Biochemist: The target is an acyl carrier protein from Acidobacteriota: MPPSILDQVRLIASDVFAYQADRIDTTSSPQTIESWDSVQHLNLVLALEDRFQVQLSPEDIERMQTIGDIANLLATKLKTISG

The starting minibinder is: SEEEKRRLRKLLILFHFLLVQLSKEYGDRFDKYKEILKEIEESGKYSEEEVIRRKREVLREFADEVLDFLEKNPNPPEELLREAKIFARRLEAQ

Here is the predicted structure of the unmutated complex.
Amino acid sequence: MPPSILDQVRLIASDVFAYQADRIDTTSSPQTIESWDSVQHLNLVLALEDRFQVQLSPEDIERMQTIGDIANLLATKLKTISG
Amino acid sequence: SEEEKRRLRKLLILFHFLLVQLSKEYGDRFDKYKEILKEIEESGKYSEEEVIRRKREVLREFADEVLDFLEKNPNPPEELLREAKIFARRLEAQ
């Protein structure tokens, strides 16, 4: 089974934040993941853009408050690109 | 230059992250900087080079105001103060 967008985001976030993937869920945020600071947020944005081959606008980045928000945003972006 | 645009984009990503964190604690106190950045971009008045320069100046003003506010606050959230300092240092380094 190919991994879902959410699963891919969780694995990328796990790597960037040095945080166990099975502890990352859709509600995870900078308030629940201690290592999710500004620098790691930047690294996450860049890693997501590279993995998914997308460009995130300033408005998109502002909406990235939880892992669930990120997965939904990417799902929308990829649907538009493929569409 | 393309490098200057890339550096500015990284600063803007950091700016938006910090602004969201500030908003959770202080509401819309610093939201004016987002609006000023948007106006510079959307006005159509400036060359690409001038847009970069003006946006960097706004980010400097933002950093200065945030640091002044947090350092005068008797008990600022430690993480937020640290993030503001990181942003200011990164802005100066570029």

Structural biologist: All the structures and outcomes we discuss are computed predictions, plausible but untested by experiment.

Biochemist: What does mutating the binder's glutamine 21 to aspartate do?

Structural biologist: Predicted affinity falls sharply. Gln21, in helix 1, hydrogen-bonds to the target's Gln31, whereas aspartate finds no stable partner. The binder's Lys24 also loses Gln31, and its Phe17 loses the target's Trp36.

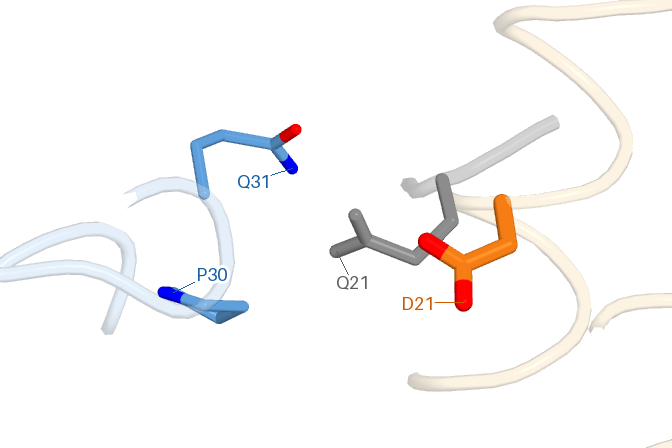
Glutamine 21 to aspartate, with the old side chain gray, the new one orange, and target Pro30 and Gln31 blue. In every panel, a dashed line is a polar contact in that particular model; the description keeps to bonds found in a majority of the models.

Biochemist: And glutamine 21 to phenylalanine?

Structural biologist: That is predicted to be deleterious. The ring cannot hydrogen-bond to target Gln31 and makes no lasting contact in exchange. Both replacements suggest that the neutral, polar amide matters here.

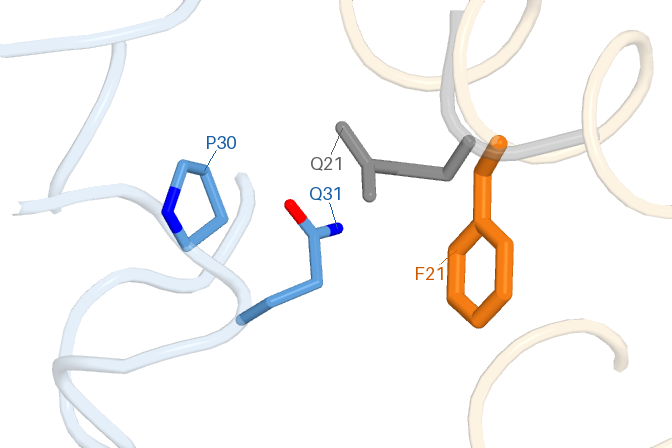
Glutamine 21 to phenylalanine, beside target Pro30 and Gln31.

Biochemist: What about arginine 9 to glutamine, earlier in that helix?

Structural biologist: Predicted affinity falls. Arg9 forms a salt bridge with target Glu49 and a hydrogen bond to the backbone of target Leu56. Glutamine, shorter and uncharged, keeps neither.

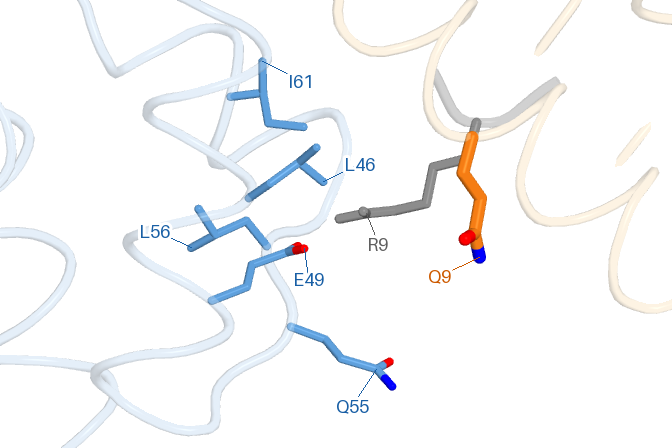
Arginine 9 to glutamine, with target Glu49 and Leu56.

Biochemist: Suppose we combine phenylalanine 17 to methionine with valine 20 to threonine.

Structural biologist: The pair is predicted to be strongly deleterious. In the incumbent, our best design so far, Phe17 rests against target Pro30, Trp36, Asp37, Ser38 and His41, while Val20 grazes target Glu62 and Gln65. The variant cannot be placed reliably on the target, so its contacts are unknown. Losing the ring is a plausible cause, but the mutations are not separated.

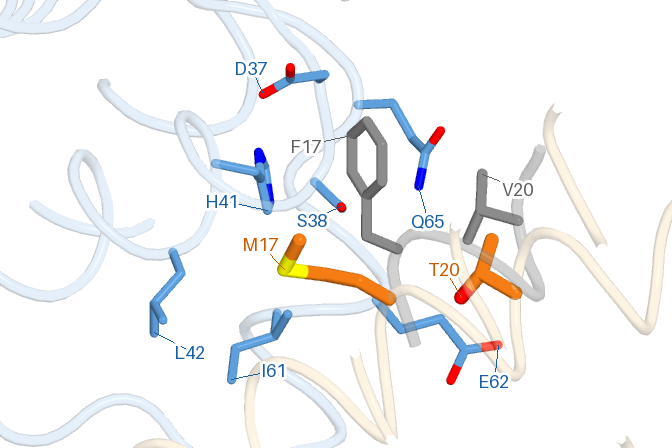
Phenylalanine 17 to methionine and valine 20 to threonine, with target residues including Ser38, His41, Glu62 and Gln65.

Biochemist: In helix 4, how does glutamate 83 to aspartate fare?

Structural biologist: Predicted affinity rises, and this variant becomes the incumbent. Aspartate still touches and hydrogen-bonds to target Ser38, though the bond to its backbone goes. The shorter side chain no longer sits close to the target's negative Asp37 in this model, which may ease repulsion. Elsewhere, binder Val20 settles against target Glu62, while binder Phe17 loses target Trp36.

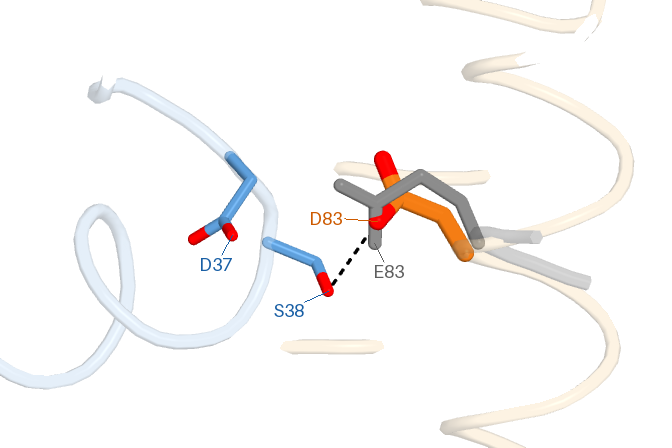
Glutamate 83 to aspartate, beside target Asp37 and Ser38.

Biochemist: What happens with valine 20 to aspartate plus arginine 90 to tyrosine?

Structural biologist: There is a large fall in predicted affinity. Asp20 trades valine's packing against target Glu62 and Gln65 for a hydrogen bond to Gln65, and binder His16 loses target Pro58. Position 90, in helix 4, only brushes target Leu42 with either side chain. I suspect the new negative charge near Glu62, though neither mutation appears alone.

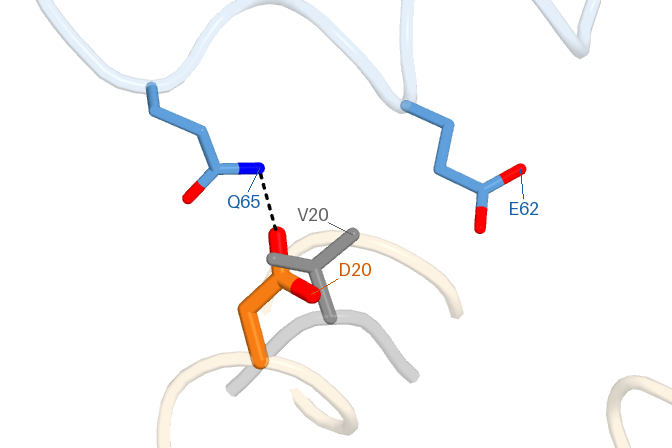
Valine 20 to aspartate, with target Glu62 and Gln65.

Biochemist: And isoleucine 13 to tyrosine with lysine 45 to glutamate?

Structural biologist: Together they are predicted to be highly deleterious. Ile13, in helix 1, lies against target Leu42 and Val45. Tyrosine keeps those, reaches target Ile61, and hydrogen-bonds to target Glu49 and the Leu56 backbone. However, binder Arg9 loses its own bond to that backbone, so the larger ring may be competing with it. Position 45, in a binder loop, has no stable target contact either way, but its charge reversal could also contribute.

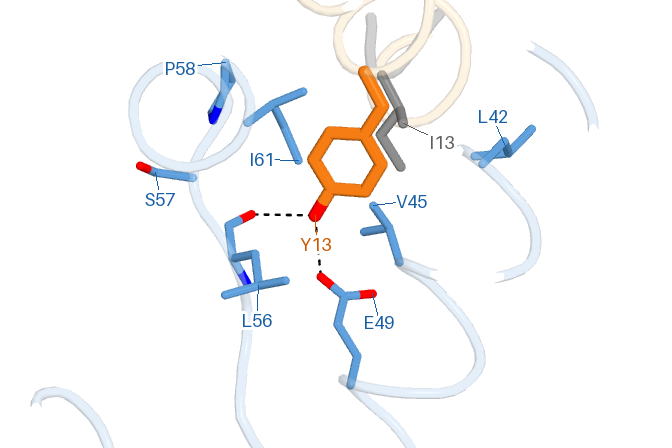
Isoleucine 13 to tyrosine, among target Leu42, Val45, Glu49, Leu56 and Ile61.

Biochemist: What does glutamate 79 to lysine do?

Structural biologist: It is predicted to be beneficial, and it joins Asp83 in the incumbent. Glu79, in helix 4, has no lasting partner. Lysine hydrogen-bonds to the backbone of target Pro30, Ile33, Glu34 and Trp36, and lies along Glu34 and Asp37. Its positive amino group probably suits the carbonyl oxygens of this acidic loop. Binder Phe17 also regains Trp36, Asp83 bonds to the target's Ser38 backbone, and binder Ile86 meets target Val39.

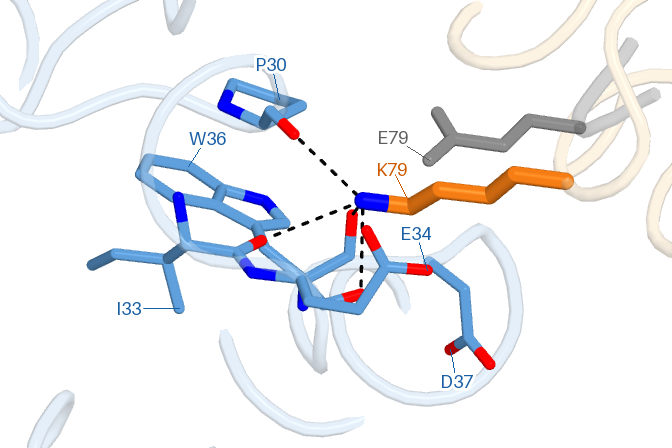
Glutamate 79 to lysine, with target Pro30, Ile33, Glu34, Trp36 and Asp37.

Biochemist: With that in place, what if we revert aspartate 83 to glutamate?

Structural biologist: Predicted affinity falls steeply. Both side chains now make the same contacts with target Ser38, and both lie near target Asp37, so that repulsion alone cannot explain the preference. What changes is binder Lys79, which loses its bonds to target Pro30 and Ile33 and its packing against Glu34. The longer glutamate may draw the lysine out of position.

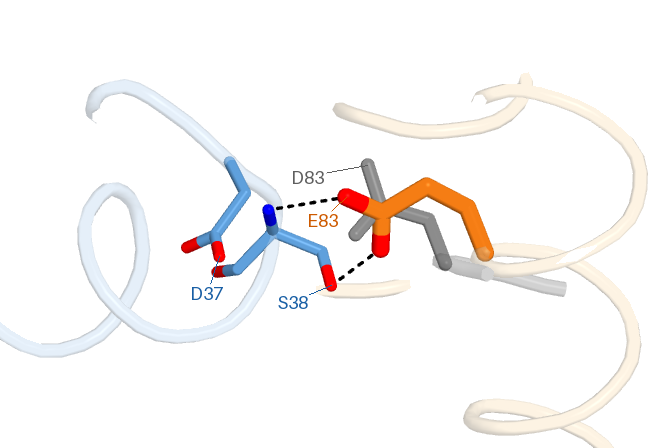
Aspartate 83 to glutamate, beside target Asp37 and Ser38.

Biochemist: How about lysine 24 to alanine, in helix 1?

Structural biologist: The mutation is predicted to be deleterious. Lys24 donates a hydrogen bond to target Gln31, and alanine has neither the reach nor the donor group to replace it.

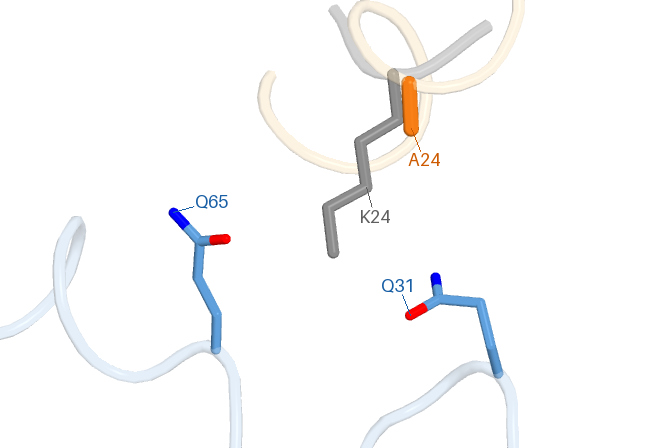
Lysine 24 to alanine, with target Gln31 and Gln65.

Biochemist: And lysine 10 to glutamate together with histidine 16 to isoleucine?

Structural biologist: Predicted affinity rises, so both helix 1 mutations enter the incumbent. Position 10 leans on target Leu42 before and after. Ile16 gives up histidine's hydrogen bond to target Glu62, stays against Pro58 and Glu62, and adds Ile61. A better hydrophobic fit to that target helix is a reasonable inference, but neither mutation can take the credit alone.

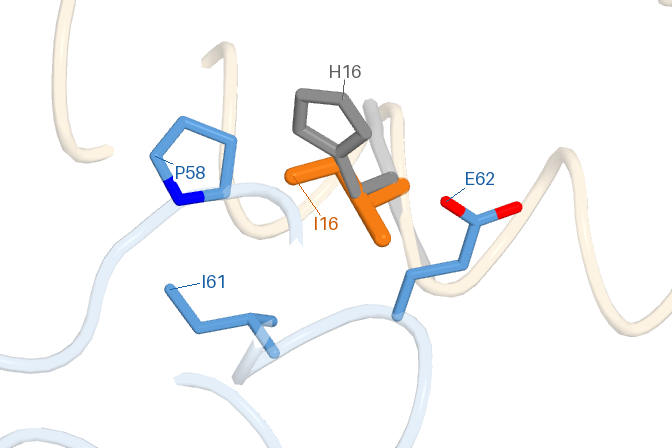
Histidine 16 to isoleucine, with target Pro58, Ile61 and Glu62.

Biochemist: What about isoleucine 86 to threonine?

Structural biologist: That is predicted to be neutral, and the incumbent stays. In the current design this helix 4 residue only skims target Val39, and threonine similarly skims Ser38 and Val39. The position seems peripheral.

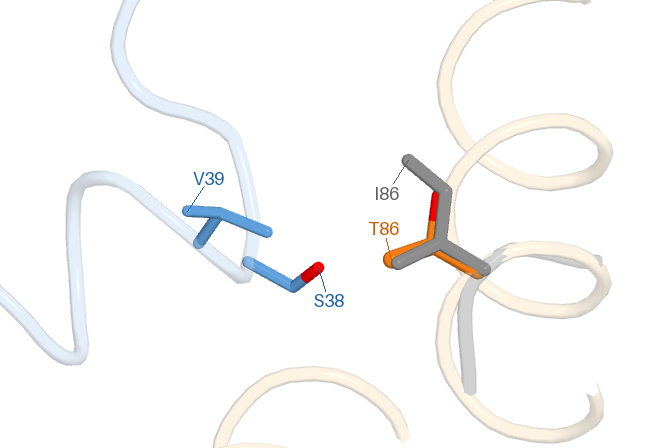
Isoleucine 86 to threonine, near target Ser38 and Val39.

Biochemist: And glutamate 10 to aspartate?

Structural biologist: Predicted affinity is essentially unchanged, so Glu10 remains. Aspartate touches target Leu42 as glutamate and lysine do, suggesting that this contact needs no particular length.

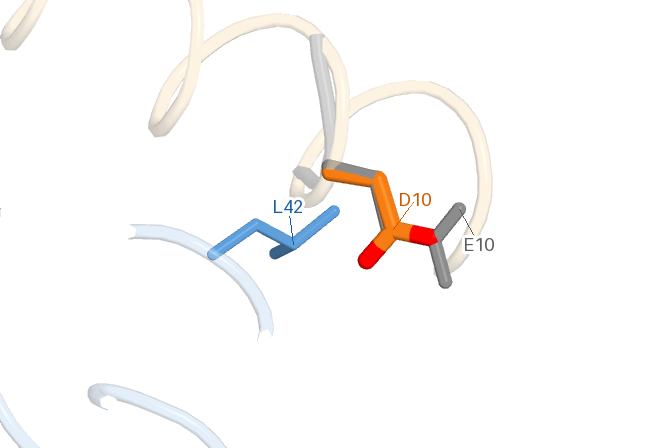
Glutamate 10 to aspartate, beside target Leu42.

Biochemist: What comes of phenylalanine 17 to isoleucine with lysine 34 to leucine?

Structural biologist: This variant is predicted to be deleterious. Ile17 keeps target Ser38 and His41 but loses Pro30, Trp36 and Asp37. In helix 2, Leu34 cannot form lysine's salt bridge with target Glu62. The binder's Gln21 and Lys24 also lose their hydrogen bonds to target Gln31. Either mutation could be responsible.

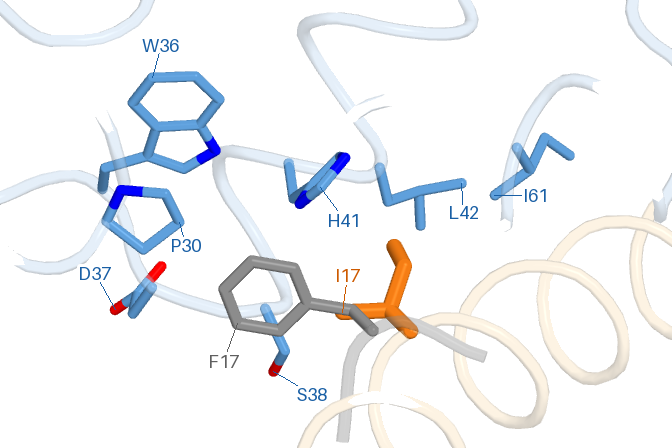
Phenylalanine 17 to isoleucine, among target Pro30, Trp36, Asp37, Ser38 and His41.

Biochemist: How does phenylalanine 17 to tryptophan compare with the incumbent?

Structural biologist: Predicted affinity falls. Tryptophan touches the same target residues as phenylalanine, but binder Gln21 and Lys24 lose their bonds to target Gln31, and binder Val20 leaves target Gln65. The bulkier ring may shift that stretch of helix 1.

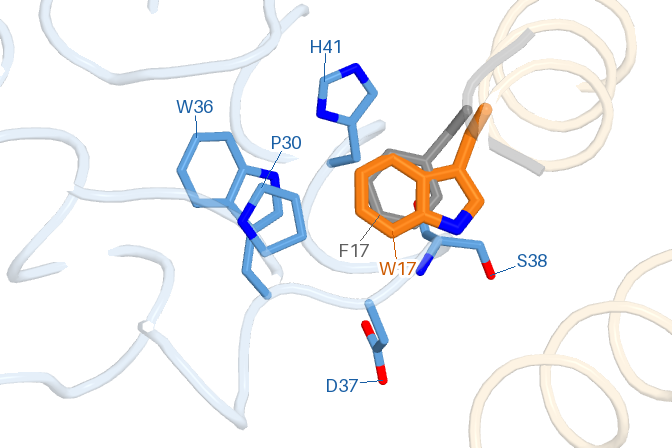
Phenylalanine 17 to tryptophan, among target Pro30, Trp36, Asp37, Ser38 and His41.

Biochemist: And phenylalanine 17 to leucine?

Structural biologist: It too is predicted to be deleterious. Leucine keeps target His41 and gains Ile61, but leaves Pro30, Trp36, Asp37 and Ser38. Binder Ile13 loses target Val45, and the bond from binder Gln21 to target Gln31 goes again. Phenylalanine seems to have the size and shape to fill this site while keeping its neighbors aligned.

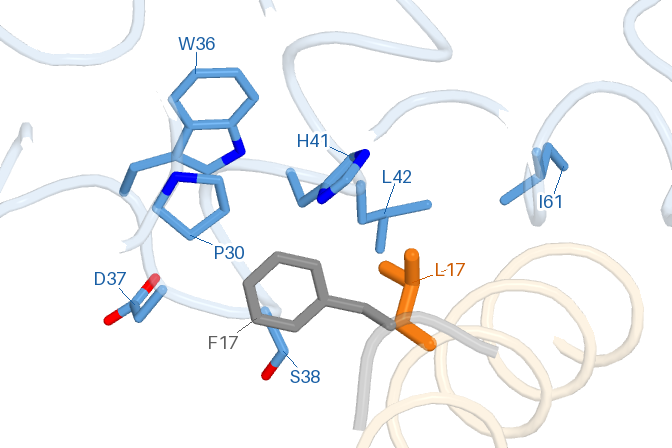
Phenylalanine 17 to leucine, with target residues including Pro30, Trp36, His41 and Ile61.

Biochemist: Which design is best overall?

Structural biologist: The incumbent, which carries lysine 10 to glutamate, histidine 16 to isoleucine, glutamate 79 to lysine and glutamate 83 to aspartate. Its predicted affinity is far above the starting design's, and its interface is modelled with confidence.

Its sequence is: SEEEKRRLRELLILFIFLLVQLSKEYGDRFDKYKEILKEIEESGKYSEEEVIRRKREVLREFADEVLDFLEKNPNPPEKLLRDAKIFARRLEAQ

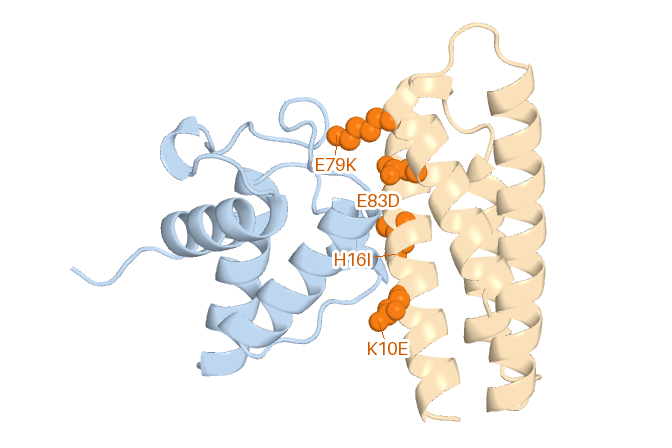
The final complex, with the target pale blue, the binder pale orange, and side chains that differ from the start as orange spheres.

Biochemist: So what does this target want from a binder?

Structural biologist: The predictions favor a hydrophobic face on helix 1. The binder's Ile13 and Leu14 cover target Leu42, its Ile16 meets target Pro58 and Ile61, and its Phe17 fits between the target's loop and His41. Polar partners surround that face: binder Arg9 for target Glu49, binder Gln21 and Lys24 for target Gln31, and binder Lys34 for target Glu62. On helix 4, they favor lysine at 79 for the loop backbone and the short aspartate at 83 for target Ser38. Binder positions 10 and 86 appear more tolerant.

They disfavor replacing Phe17 with smaller or larger side chains, removing the hydrogen-bond donors at 21 and 24 or the arginine at 9, and lengthening Asp83. Tyrosine at 13 and aspartate at 20 also look best avoided, although that evidence comes only from paired mutations.